# Mutating a nanobody against an archaeal eL8-family protein

The target was a ribosomal protein eL8/eL30/eS12/Gadd45 domain-containing protein from Candidatus Woesearchaeota, or possibly one domain of it. The site combined a helix bearing acidic and hydrophobic side chains with neighbouring lysine-rich loops.

Target sequence: MKKAGAKGIKAEKIKEYLDQRRLVIGTDRTISSLKRGRLEAVFITTNTPERVIKDIRHYAGISNAKVVPLKIPNEEFGIVCKKQYPISVAGVVKA

Starting nanobody: QVQLQESGGGLVQAGGSLRLSCAASGSTSSIDIMGWYRQAPGKEREFVAGILTEGTTNYADSVKGRFTISRDNDTVYLQMNSLKPEDTAVYYCAALFLLGGNLLDPKRYWGQGTQVTVSS

Structure prediction before any mutation:
């Protein structure tokens, strides 16, 4: 369970979401899932394009999903997600 | 505490190769990601390549196919082939320490940098 302001998001937790098949990776897939109300949270990175951030915040506001701005760039987030490409956006599917 | 020491920079002609090394020392057992960034004059520091302890790698599009990152324990290497003048920059080794850390406040260590200059 995530707590606002009490704990961060460890890379270990991202691996846990991956193992549980709860992590949706990529801008288009995340926005699509967000529009359908399927996500509880969306991660963005320090260099996620501003236009994408605006779309994410808009749809997350409608679906009451939390937007979590990570303090790492998309290149590093890709590595954390065990991918050989940058990841600007990822979403967590509701349990 | 982690210290990073880069080596292997220098002057090379376009089309040439260089191999950078970065040795990590200190409390290194929890380093999860090691990588290379670079900064050219008047530009922001940019990602070049990174590697997790289990071997997952990632590269900037501008260097894919020309650069290879590898890791041997606490030493990370960057093999740079087919070098171009645009690759001229100070190259920095970076270590990201995630044990007990979090992605909202990542602990990160930088080396002092090594100059790579590619002449046309």
């Amino acid at each position: 369970m995530k707590k606002a302001g009490a704990k961060g998001i460890k890379a270990e937790k991202i691996k846990e979401y991956l193992d549980q098949r709860r992590l949706v990776i990529g801008t288009d897939r995340t926005i699509s899932s967000l529009k359908r109300g399927r996500l509880e949270a969306v991660f963005i990175t320090t260099n996620t394009p501003e236009r994408v951030i605006k779309d994410i915040r808009h749809y997350a506001g409608i679906s009451n999903a939390k937007v979590v701005p990570l303090k790492i760039p998309n290149e590093e987030f890709g590595i954390v997600c065990k991918k050989q490409y940058p990841i600007s956006v990822a979403g967590v599917v509701k349990a | 505490q982690v210290q990073l020491q880069e080596s292997g920079g220098g002057l090379v002609q376009a089309g040439g190769s260089l191999r950078l090394s970065c040795a990590a020392s200190g409390s290194t057992s929890s380093i999860d990601i090691m990588g290379w960034y670079r900064q050219a004059p008047g530009k922001e520091r940019e990602f070049v390549a990174g590697i997790l302890t289990e071997g997952t790698t990632n590269y900037a599009d501008s260097v894919k196919g020309r650069f290879t990152i590898s890791r041997d324990n606490d030493t990370v290497y960057l093999q740079m082939n087919s070098l171009k003048p645009e690759d001229t920059a100070v190259y920095y080794c970076a270590a990201l320490f995630l044990l007990g850390g979090n992605l909202l406040d990542p602990k990160r260590y930088w080396g002092q940098g090594t100059q790579v200059t590619v002449s046309s």

Nothing was measured at the bench; every structure and every effect on binding came from a model. Numbering ran sequentially along each chain, without an antibody scheme.

At the start, the binder's CDR1, CDR2 and framework met the target's helix around Glu76 and Ile79, while CDR3 reached the loops around Ile9 and Lys71. Every mutation was made in the binder, on the current lead, and was carried forward only if that design became the new lead.

## Leucine 52 to valine, asparagine 102 to glutamine

Leu52, in CDR2, rested on target Ile79, and Asn102, in CDR3, on target Gly8. With valine and glutamine in place, the target was predicted to be engaged less well than by the starting design. The binder could not be placed reliably, so neither mutation could be singled out.

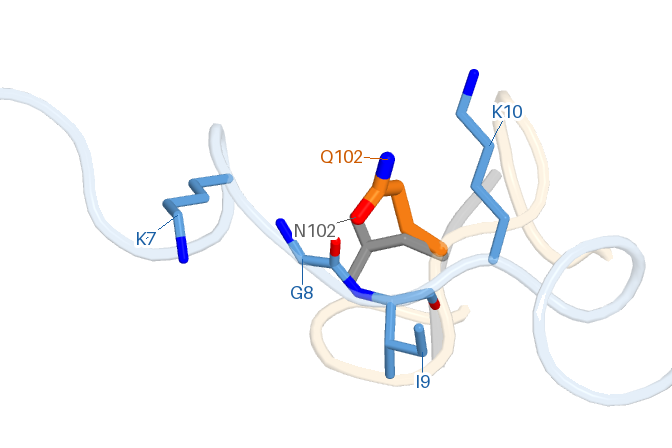
Asparagine 102 to glutamine near target Lys7 through Lys10, with the old side chain gray, the new one orange and target residues blue. Throughout, dashed lines are the polar contacts of just the one model drawn; only those that persist from model to model count as bonds in the text.

## Isoleucine 33 to serine, leucine 52 to asparagine, glutamate 54 to threonine, threonine 56 to serine

Ile33, in CDR1, shared target Ile79 with Leu52. Thr56 lay against target Lys82, which Glu54 only grazed. For this variant, predicted affinity fell sharply, and no dependable pose emerged. Removing so much hydrophobic surface around Ile79 at once may have been too costly.

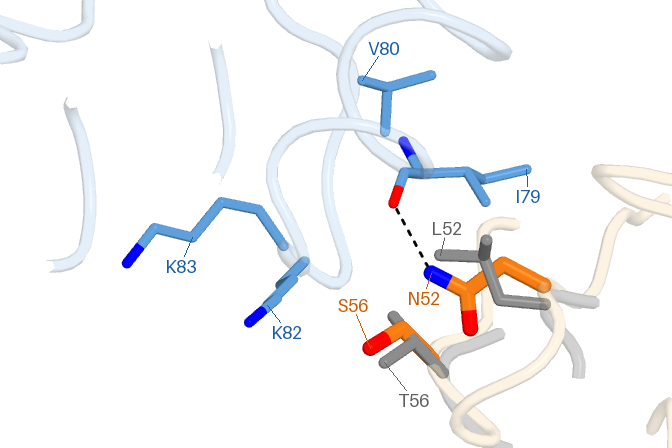
Threonine 56 to serine and leucine 52 to asparagine, with target Ile79, Val80, Lys82 and Lys83.

## Leucine 104 to isoleucine, aspartate 105 to glutamate

In CDR3, Leu104 contacted target Gly8 and Leu70, while Asp105 brushed target Lys71. Were the binder to take on both mutations, the model indicated, it would lose binding. The pose was uncertain, leaving no contacts to explain why such conservative changes hurt.

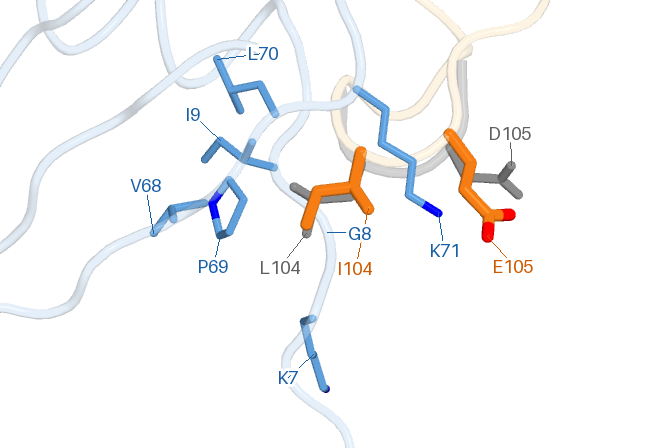
Leucine 104 to isoleucine and aspartate 105 to glutamate, with target Lys7 through Ile9 and Val68 through Lys71.

## Leucine 103 to phenylalanine, proline 106 to methionine

Leu103 lay among target Ile9, Lys10, Ala11 and Leu70, making backbone hydrogen bonds with Ile9 and Lys71. Pro106 met target Lys71 and Ile72. This variant was predicted to bind far less tightly than the current lead and had no trustworthy pose. Crowding at 103 or a loosened loop at 106 could have been responsible.

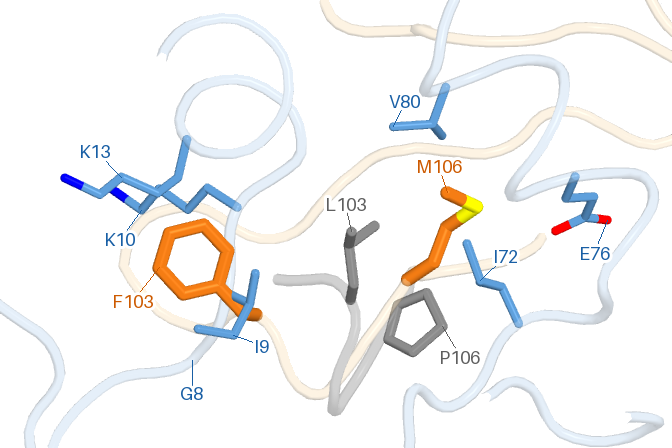
Leucine 103 to phenylalanine and proline 106 to methionine, laid onto the earlier design's pose near target Ile9, Lys10 and Ile72.

## Isoleucine 33 to glutamate, leucine 98 to alanine

Ile33 touched target Ile79, and Leu98, in CDR3, touched target Ala11. With glutamate and alanine in place, modelled engagement was much poorer, and the binder's position was unresolved. Both mutations removed hydrophobic bulk, and Glu33 might also have been repelled by target Glu76.

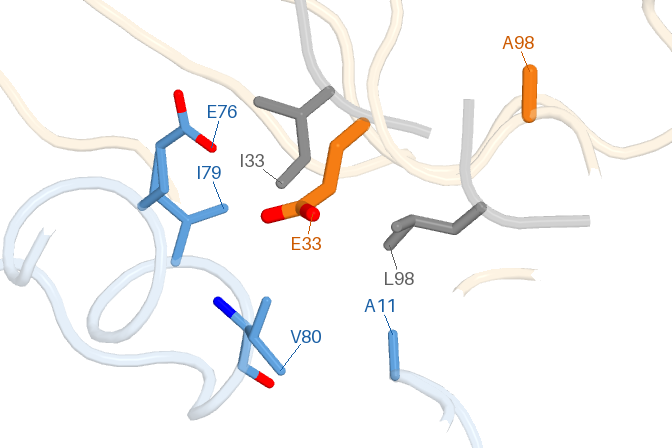
Isoleucine 33 to glutamate and leucine 98 to alanine, with target Ala11, Glu76, Ile79 and Val80.

## Leucine 104 to asparagine, proline 106 to phenylalanine

Leu104 sat against target Gly8 and Leu70, and Pro106 against target Lys71 and Ile72. For this variant, predicted affinity rose, and it became the current lead.

Asn104 kept the old contacts and added hydrogen bonds to the target backbone at Pro69 and Lys71, while Phe106 retained proline's partners. Binder Leu103 lost target Lys10 and its bond to Lys71 but reached Phe77. In CDR2, Leu52 met target Lys82, and Glu54 formed a salt bridge with it. An amide can satisfy exposed backbone where leucine cannot, a plausible source of the gain, although Phe106 could have contributed.

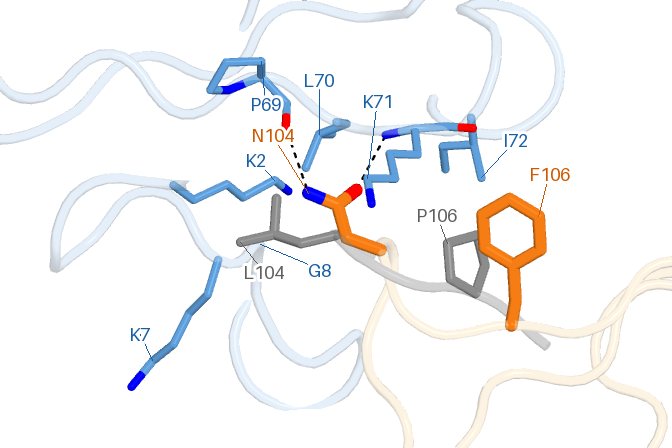
Leucine 104 to asparagine and proline 106 to phenylalanine, with target Lys7, Gly8 and Pro69 through Ile72.

## Leucine 52 to valine, phenylalanine 106 to tryptophan

Leu52 now spanned target Ile79 and Lys82, and Phe106 covered target Lys71 and Ile72. Adopting both mutations was expected to bring a large loss of binding. No reliable pose was found; valine may have been too short, tryptophan too bulky, or both.

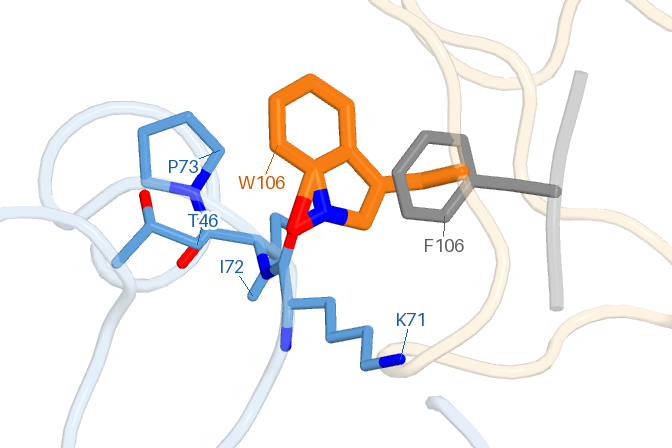
Phenylalanine 106 to tryptophan, with target Thr46, Lys71, Ile72 and Pro73.

## Glutamate 54 to aspartate, asparagine 102 to glutamate

Glu54 paired with target Lys82, and Asn102 skimmed target Lys7 through Lys10. This variant was predicted to bind much less tightly than the current lead. Yet Asp54 kept the salt bridge and Glu102 still skimmed the loop, so the contacts did not explain the drop.

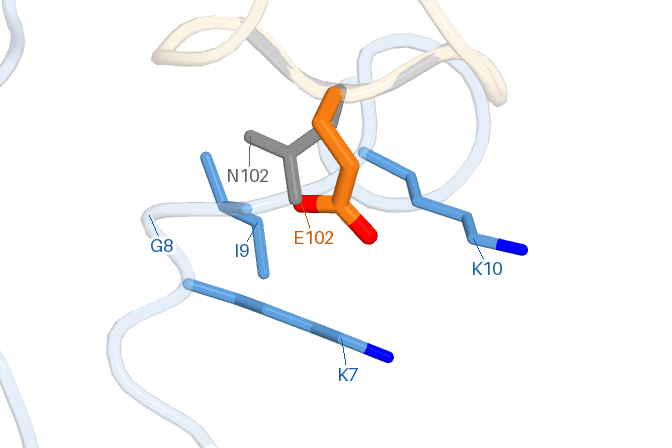
Asparagine 102 to glutamate, with target Lys7, Gly8, Ile9 and Lys10.

## Isoleucine 33 to threonine

Ile33 leaned on target Glu76 and Ile79. With threonine in place, the target was engaged far less well in the model, and the pose became uncertain. Threonine is branched like isoleucine but smaller and polar, so this lone mutation suggested that the helix needed hydrophobic bulk here.

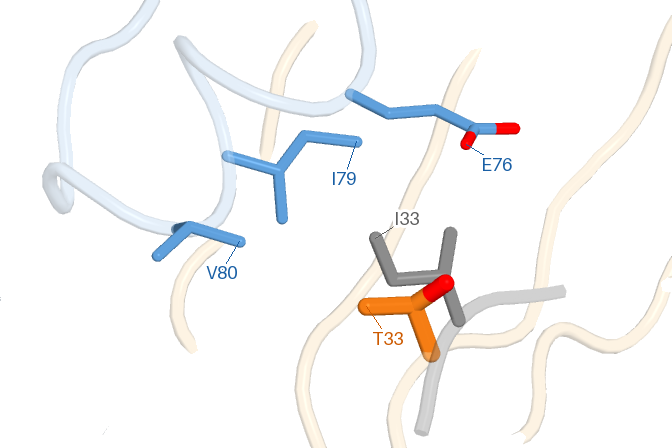
Isoleucine 33 to threonine, with target Glu76, Ile79 and Val80.

## Glutamate 54 to histidine, arginine 108 to lysine

Both residues made salt bridges, Glu54 with target Lys82 and Arg108, in CDR3, with target Glu76. For this variant, computed affinity fell. Lys108 kept its bridge, but His54 found no stable partner. Binder Leu52 left target Lys82, while Asn104 gained target Lys7. Either histidine or the loss of arginine's broader hydrogen-bonding group might have been the cause.

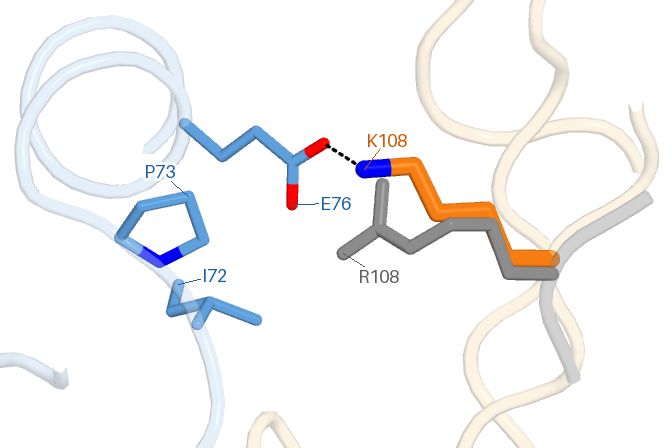
Arginine 108 to lysine, with target Ile72, Pro73 and Glu76.

## Leucine 103 to phenylalanine

Leu103 nestled among target Ile9, Ala11, Leu70, Ile72, Phe77 and Val80, its backbone bonded to Ile9. Were the binder to take on phenylalanine, the predicted result would be a severe loss of binding. No pose could be trusted. Since hydrophobicity was preserved, the pocket probably could not accommodate a large, rigid ring.

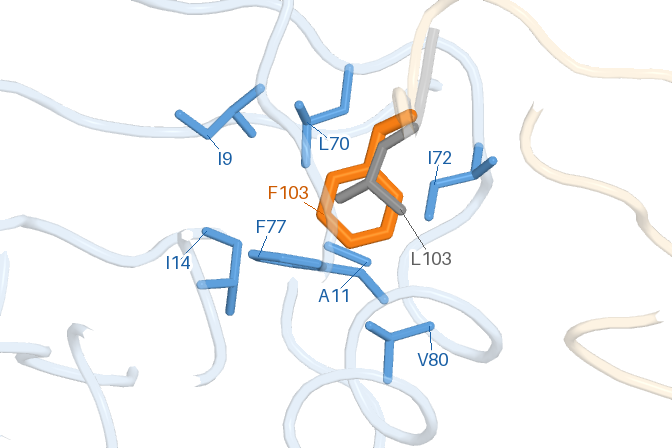
Leucine 103 to phenylalanine, with target Ile9, Ala11, Ile14, Leu70, Ile72, Phe77 and Val80.

## Leucine 103 to tyrosine, asparagine 104 to aspartate

Leu103 filled that pocket, and Asn104 bonded to the target backbone at Pro69 and Lys71. This variant was predicted to bind less tightly than the current lead.

The pose shifted: Tyr103 lay outside the pocket on target Val68, and Asp104 made only glancing contacts. Binder Gly101 lost its backbone bond to target Ala11, though Thr56 and Leu98 found new partners. The ring likely fitted poorly, and aspartate cannot donate hydrogen bonds to backbone carbonyls as asparagine can.

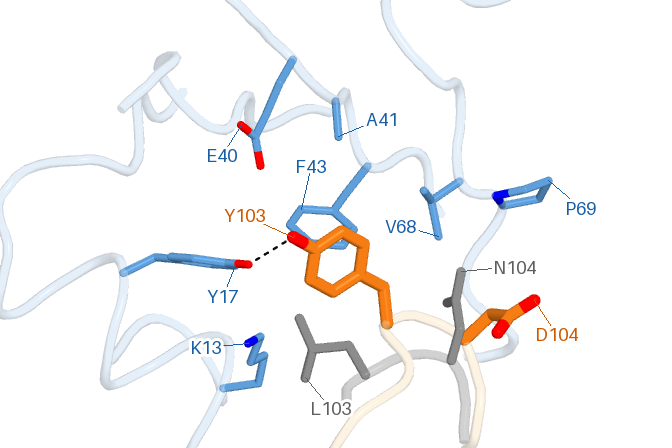
Leucine 103 to tyrosine and asparagine 104 to aspartate, with the old binder laid onto the new pose near target Phe43, Val68 and Pro69.

## Glutamate 54 to glutamine

Glu54 held the salt bridge to target Lys82. With glutamine in place, the target was predicted to be engaged about as well as by the current lead, which stayed unchanged. Gln54 had no lasting contact, and binder Leu52 slipped off Lys82. The bridge apparently contributed little, as is common for ion pairs exposed to water.

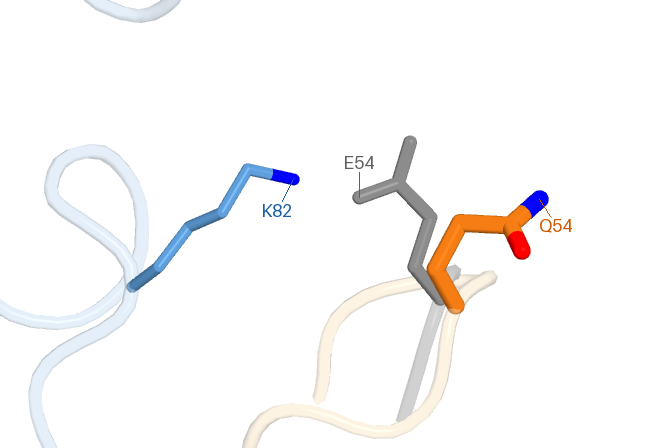
Glutamate 54 to glutamine, with target Lys82.

## Asparagine 102 to aspartate, asparagine 104 to leucine

Asn102 lightly touched target Lys7 through Lys10, and Asn104 bonded to target Pro69 and Lys71. For this variant, predicted affinity fell steeply.

Asp102 rested on target Gly8, and Leu104 held only target Leu70. Binder Leu98 gained target Ala11, but Leu103 lost Ile72, Phe77 and Val80. This suggested that Asn104 had helped seat its neighbour in the pocket, though the mutations were not separated.

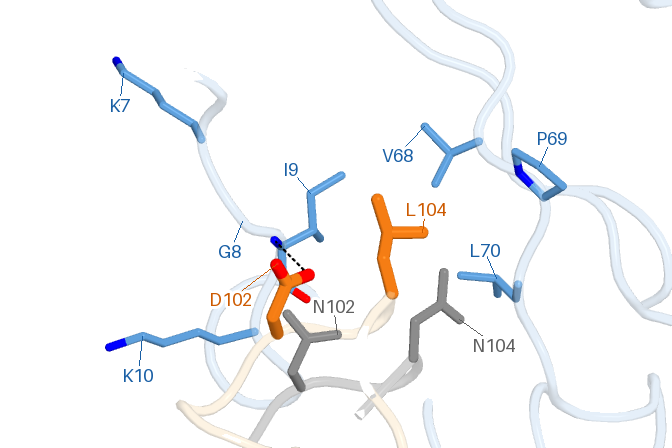
Asparagine 104 to leucine and asparagine 102 to aspartate, with target Lys7 through Lys10 and Val68 through Leu70.

## Asparagine 58 to leucine

Asn58, in CDR2, bonded to the backbone of target Glu75 and touched Ile79 and Tyr85. Taking on leucine was expected to improve binding, and this design became the current lead.

Leu58 gave up the hydrogen bond but spread across target Glu75, Gly78, Ile79, Gln84, Tyr85 and Pro86, while binder Leu52 lost target Lys82. Burying this largely nonpolar patch was probably worth more than the bond.

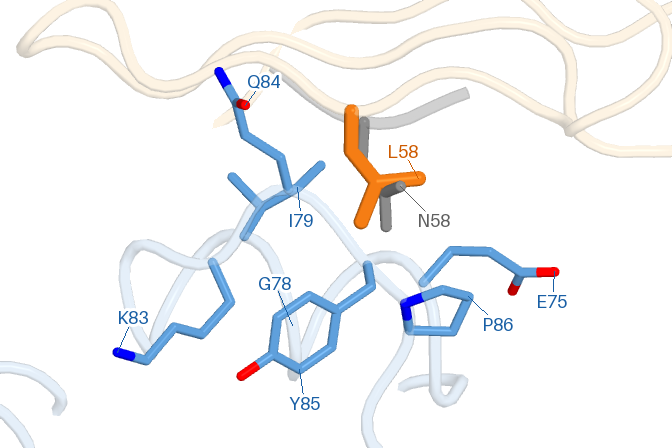
Asparagine 58 to leucine, with target Glu75, Gly78, Ile79 and Lys83 through Pro86.

## Isoleucine 33 to aspartate, leucine 52 to arginine

Both residues contacted target Ile79, and Ile33 also met target Glu76. This variant was predicted to bind far less tightly than the current lead, with no settled pose. Charges probably suited Ile79 poorly, and each risked repulsion, Asp33 from target Glu76 and Arg52 from target Lys82.

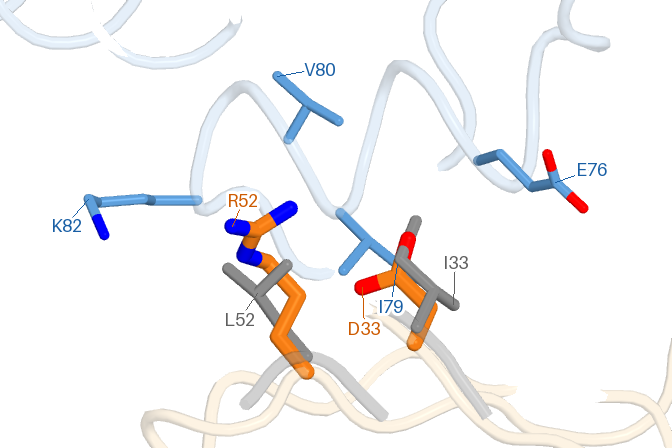
Isoleucine 33 to aspartate and leucine 52 to arginine, with target Glu76, Ile79, Val80 and Lys82.

## Threonine 56 to tyrosine

Thr56 lay against target Lys82. With tyrosine in place, modelled engagement roughly matched the current lead, and the mutation was not kept. Tyr56 bonded to the backbone of target Lys82 and extended over Lys83 and Gln84. Extra contact with this polar loop perhaps only repaid the cost of displacing water.

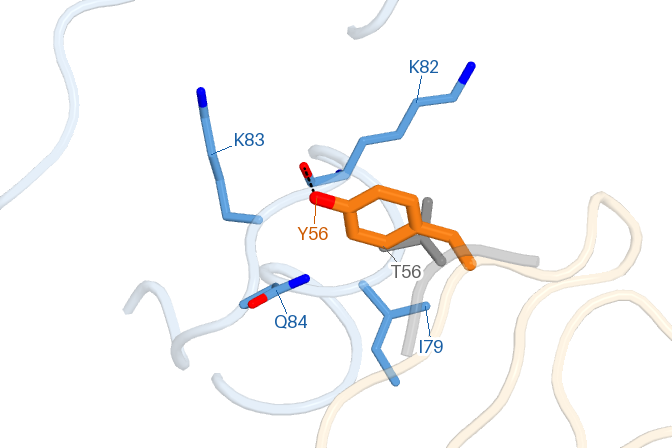
Threonine 56 to tyrosine, with target Ile79, Lys82, Lys83 and Gln84.

## Isoleucine 51 to tyrosine

Ile51, in CDR2, had only marginal contact with target Ile79. For the tyrosine variant, predicted affinity stayed about level, and the current lead stood. Tyr51 was equally peripheral, which likely explained the indifference.

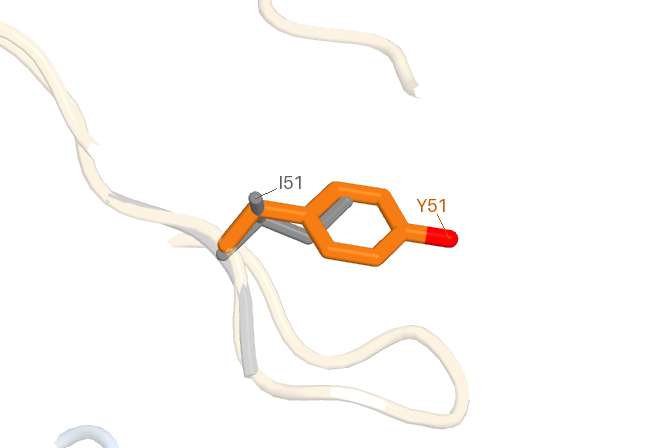
Isoleucine 51 to tyrosine, with no target residue close enough to be drawn.

## Leucine 52 to asparagine, threonine 56 to isoleucine, leucine 98 to phenylalanine, asparagine 102 to aspartate

Leu52 touched target Ile79, Thr56 touched target Lys82, Leu98 grazed target Ala11, and Asn102 bonded to the backbone of target Lys7. Were the binder to take on all of these, the model indicated, binding would improve. This design became the current lead.

Asn52 stayed on target Ile79, which Ile56 now reached alongside Lys82. Phe98 settled against target Ile72 and Val80, while Asp102 lost the Lys7 bond and only skimmed the loop. Binder Thr57 and Gly100 gained hydrogen bonds to target Gln84 and Lys10 respectively, and Leu96 met target Glu76.

Added hydrophobic contact at 56 and 98 was a plausible explanation, but no mutation was isolated. Asn52 and Asp102 had each appeared in much poorer designs, so their company evidently mattered.

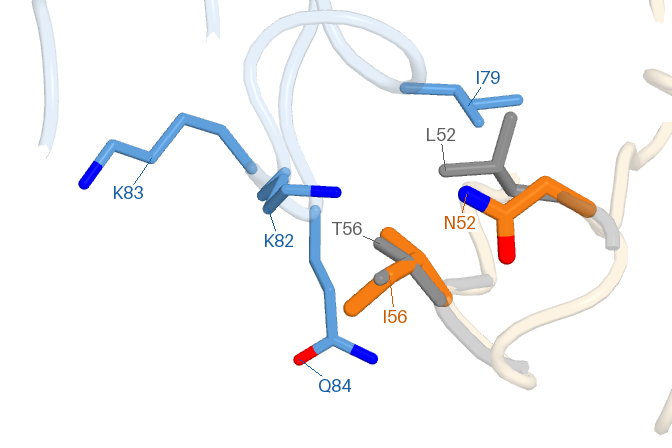
Threonine 56 to isoleucine and leucine 52 to asparagine, with target Ile79, Lys82, Lys83 and Gln84.

## What this target wanted from a binder

That last design was the best overall, with a confidently modelled interface and predicted binding far better than at the start. It carried Asn52, Ile56, Leu58, Phe98, Asp102, Asn104 and Phe106.

Final nanobody: QVQLQESGGGLVQAGGSLRLSCAASGSTSSIDIMGWYRQAPGKEREFVAGINTEGITLYADSVKGRFTISRDNDTVYLQMNSLKPEDTAVYYCAALFFLGGDLNDFKRYWGQGTQVTVSS

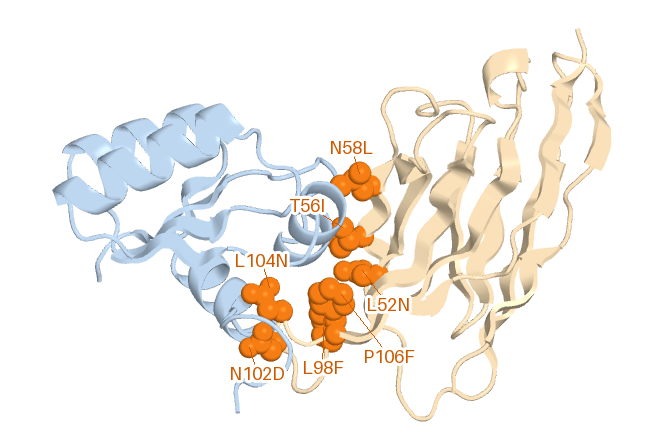
The whole final complex, with the target pale blue, the binder pale orange and side chains that differ from the start as orange spheres.

The predictions favored hydrophobic cover around target Ile79. Isoleucine at binder position 33 and leucine at 58 had direct support from single mutations, while Ile56 succeeded as part of a group. Binder Tyr37 and Arg108 provided polar partners for target Glu76, though neither was tested alone.

In CDR3, they favored leucine at 103 for the pocket between target Ile9, Leu70 and Phe77, and a neutral amide at 104 for the exposed backbone beside it. Phenylalanines at 98 and 106 flanked target Ile72, each having arrived with other mutations.

The predictions argued against polar or charged residues at 33, aromatic rings at 103 and, less directly, replacing Asn104. Little was gained by enlarging position 51 or putting tyrosine at 56, and the salt bridge to target Lys82 appeared dispensable. What they favored most was a close hydrophobic fit, backed by hydrogen bonds to the target's backbone.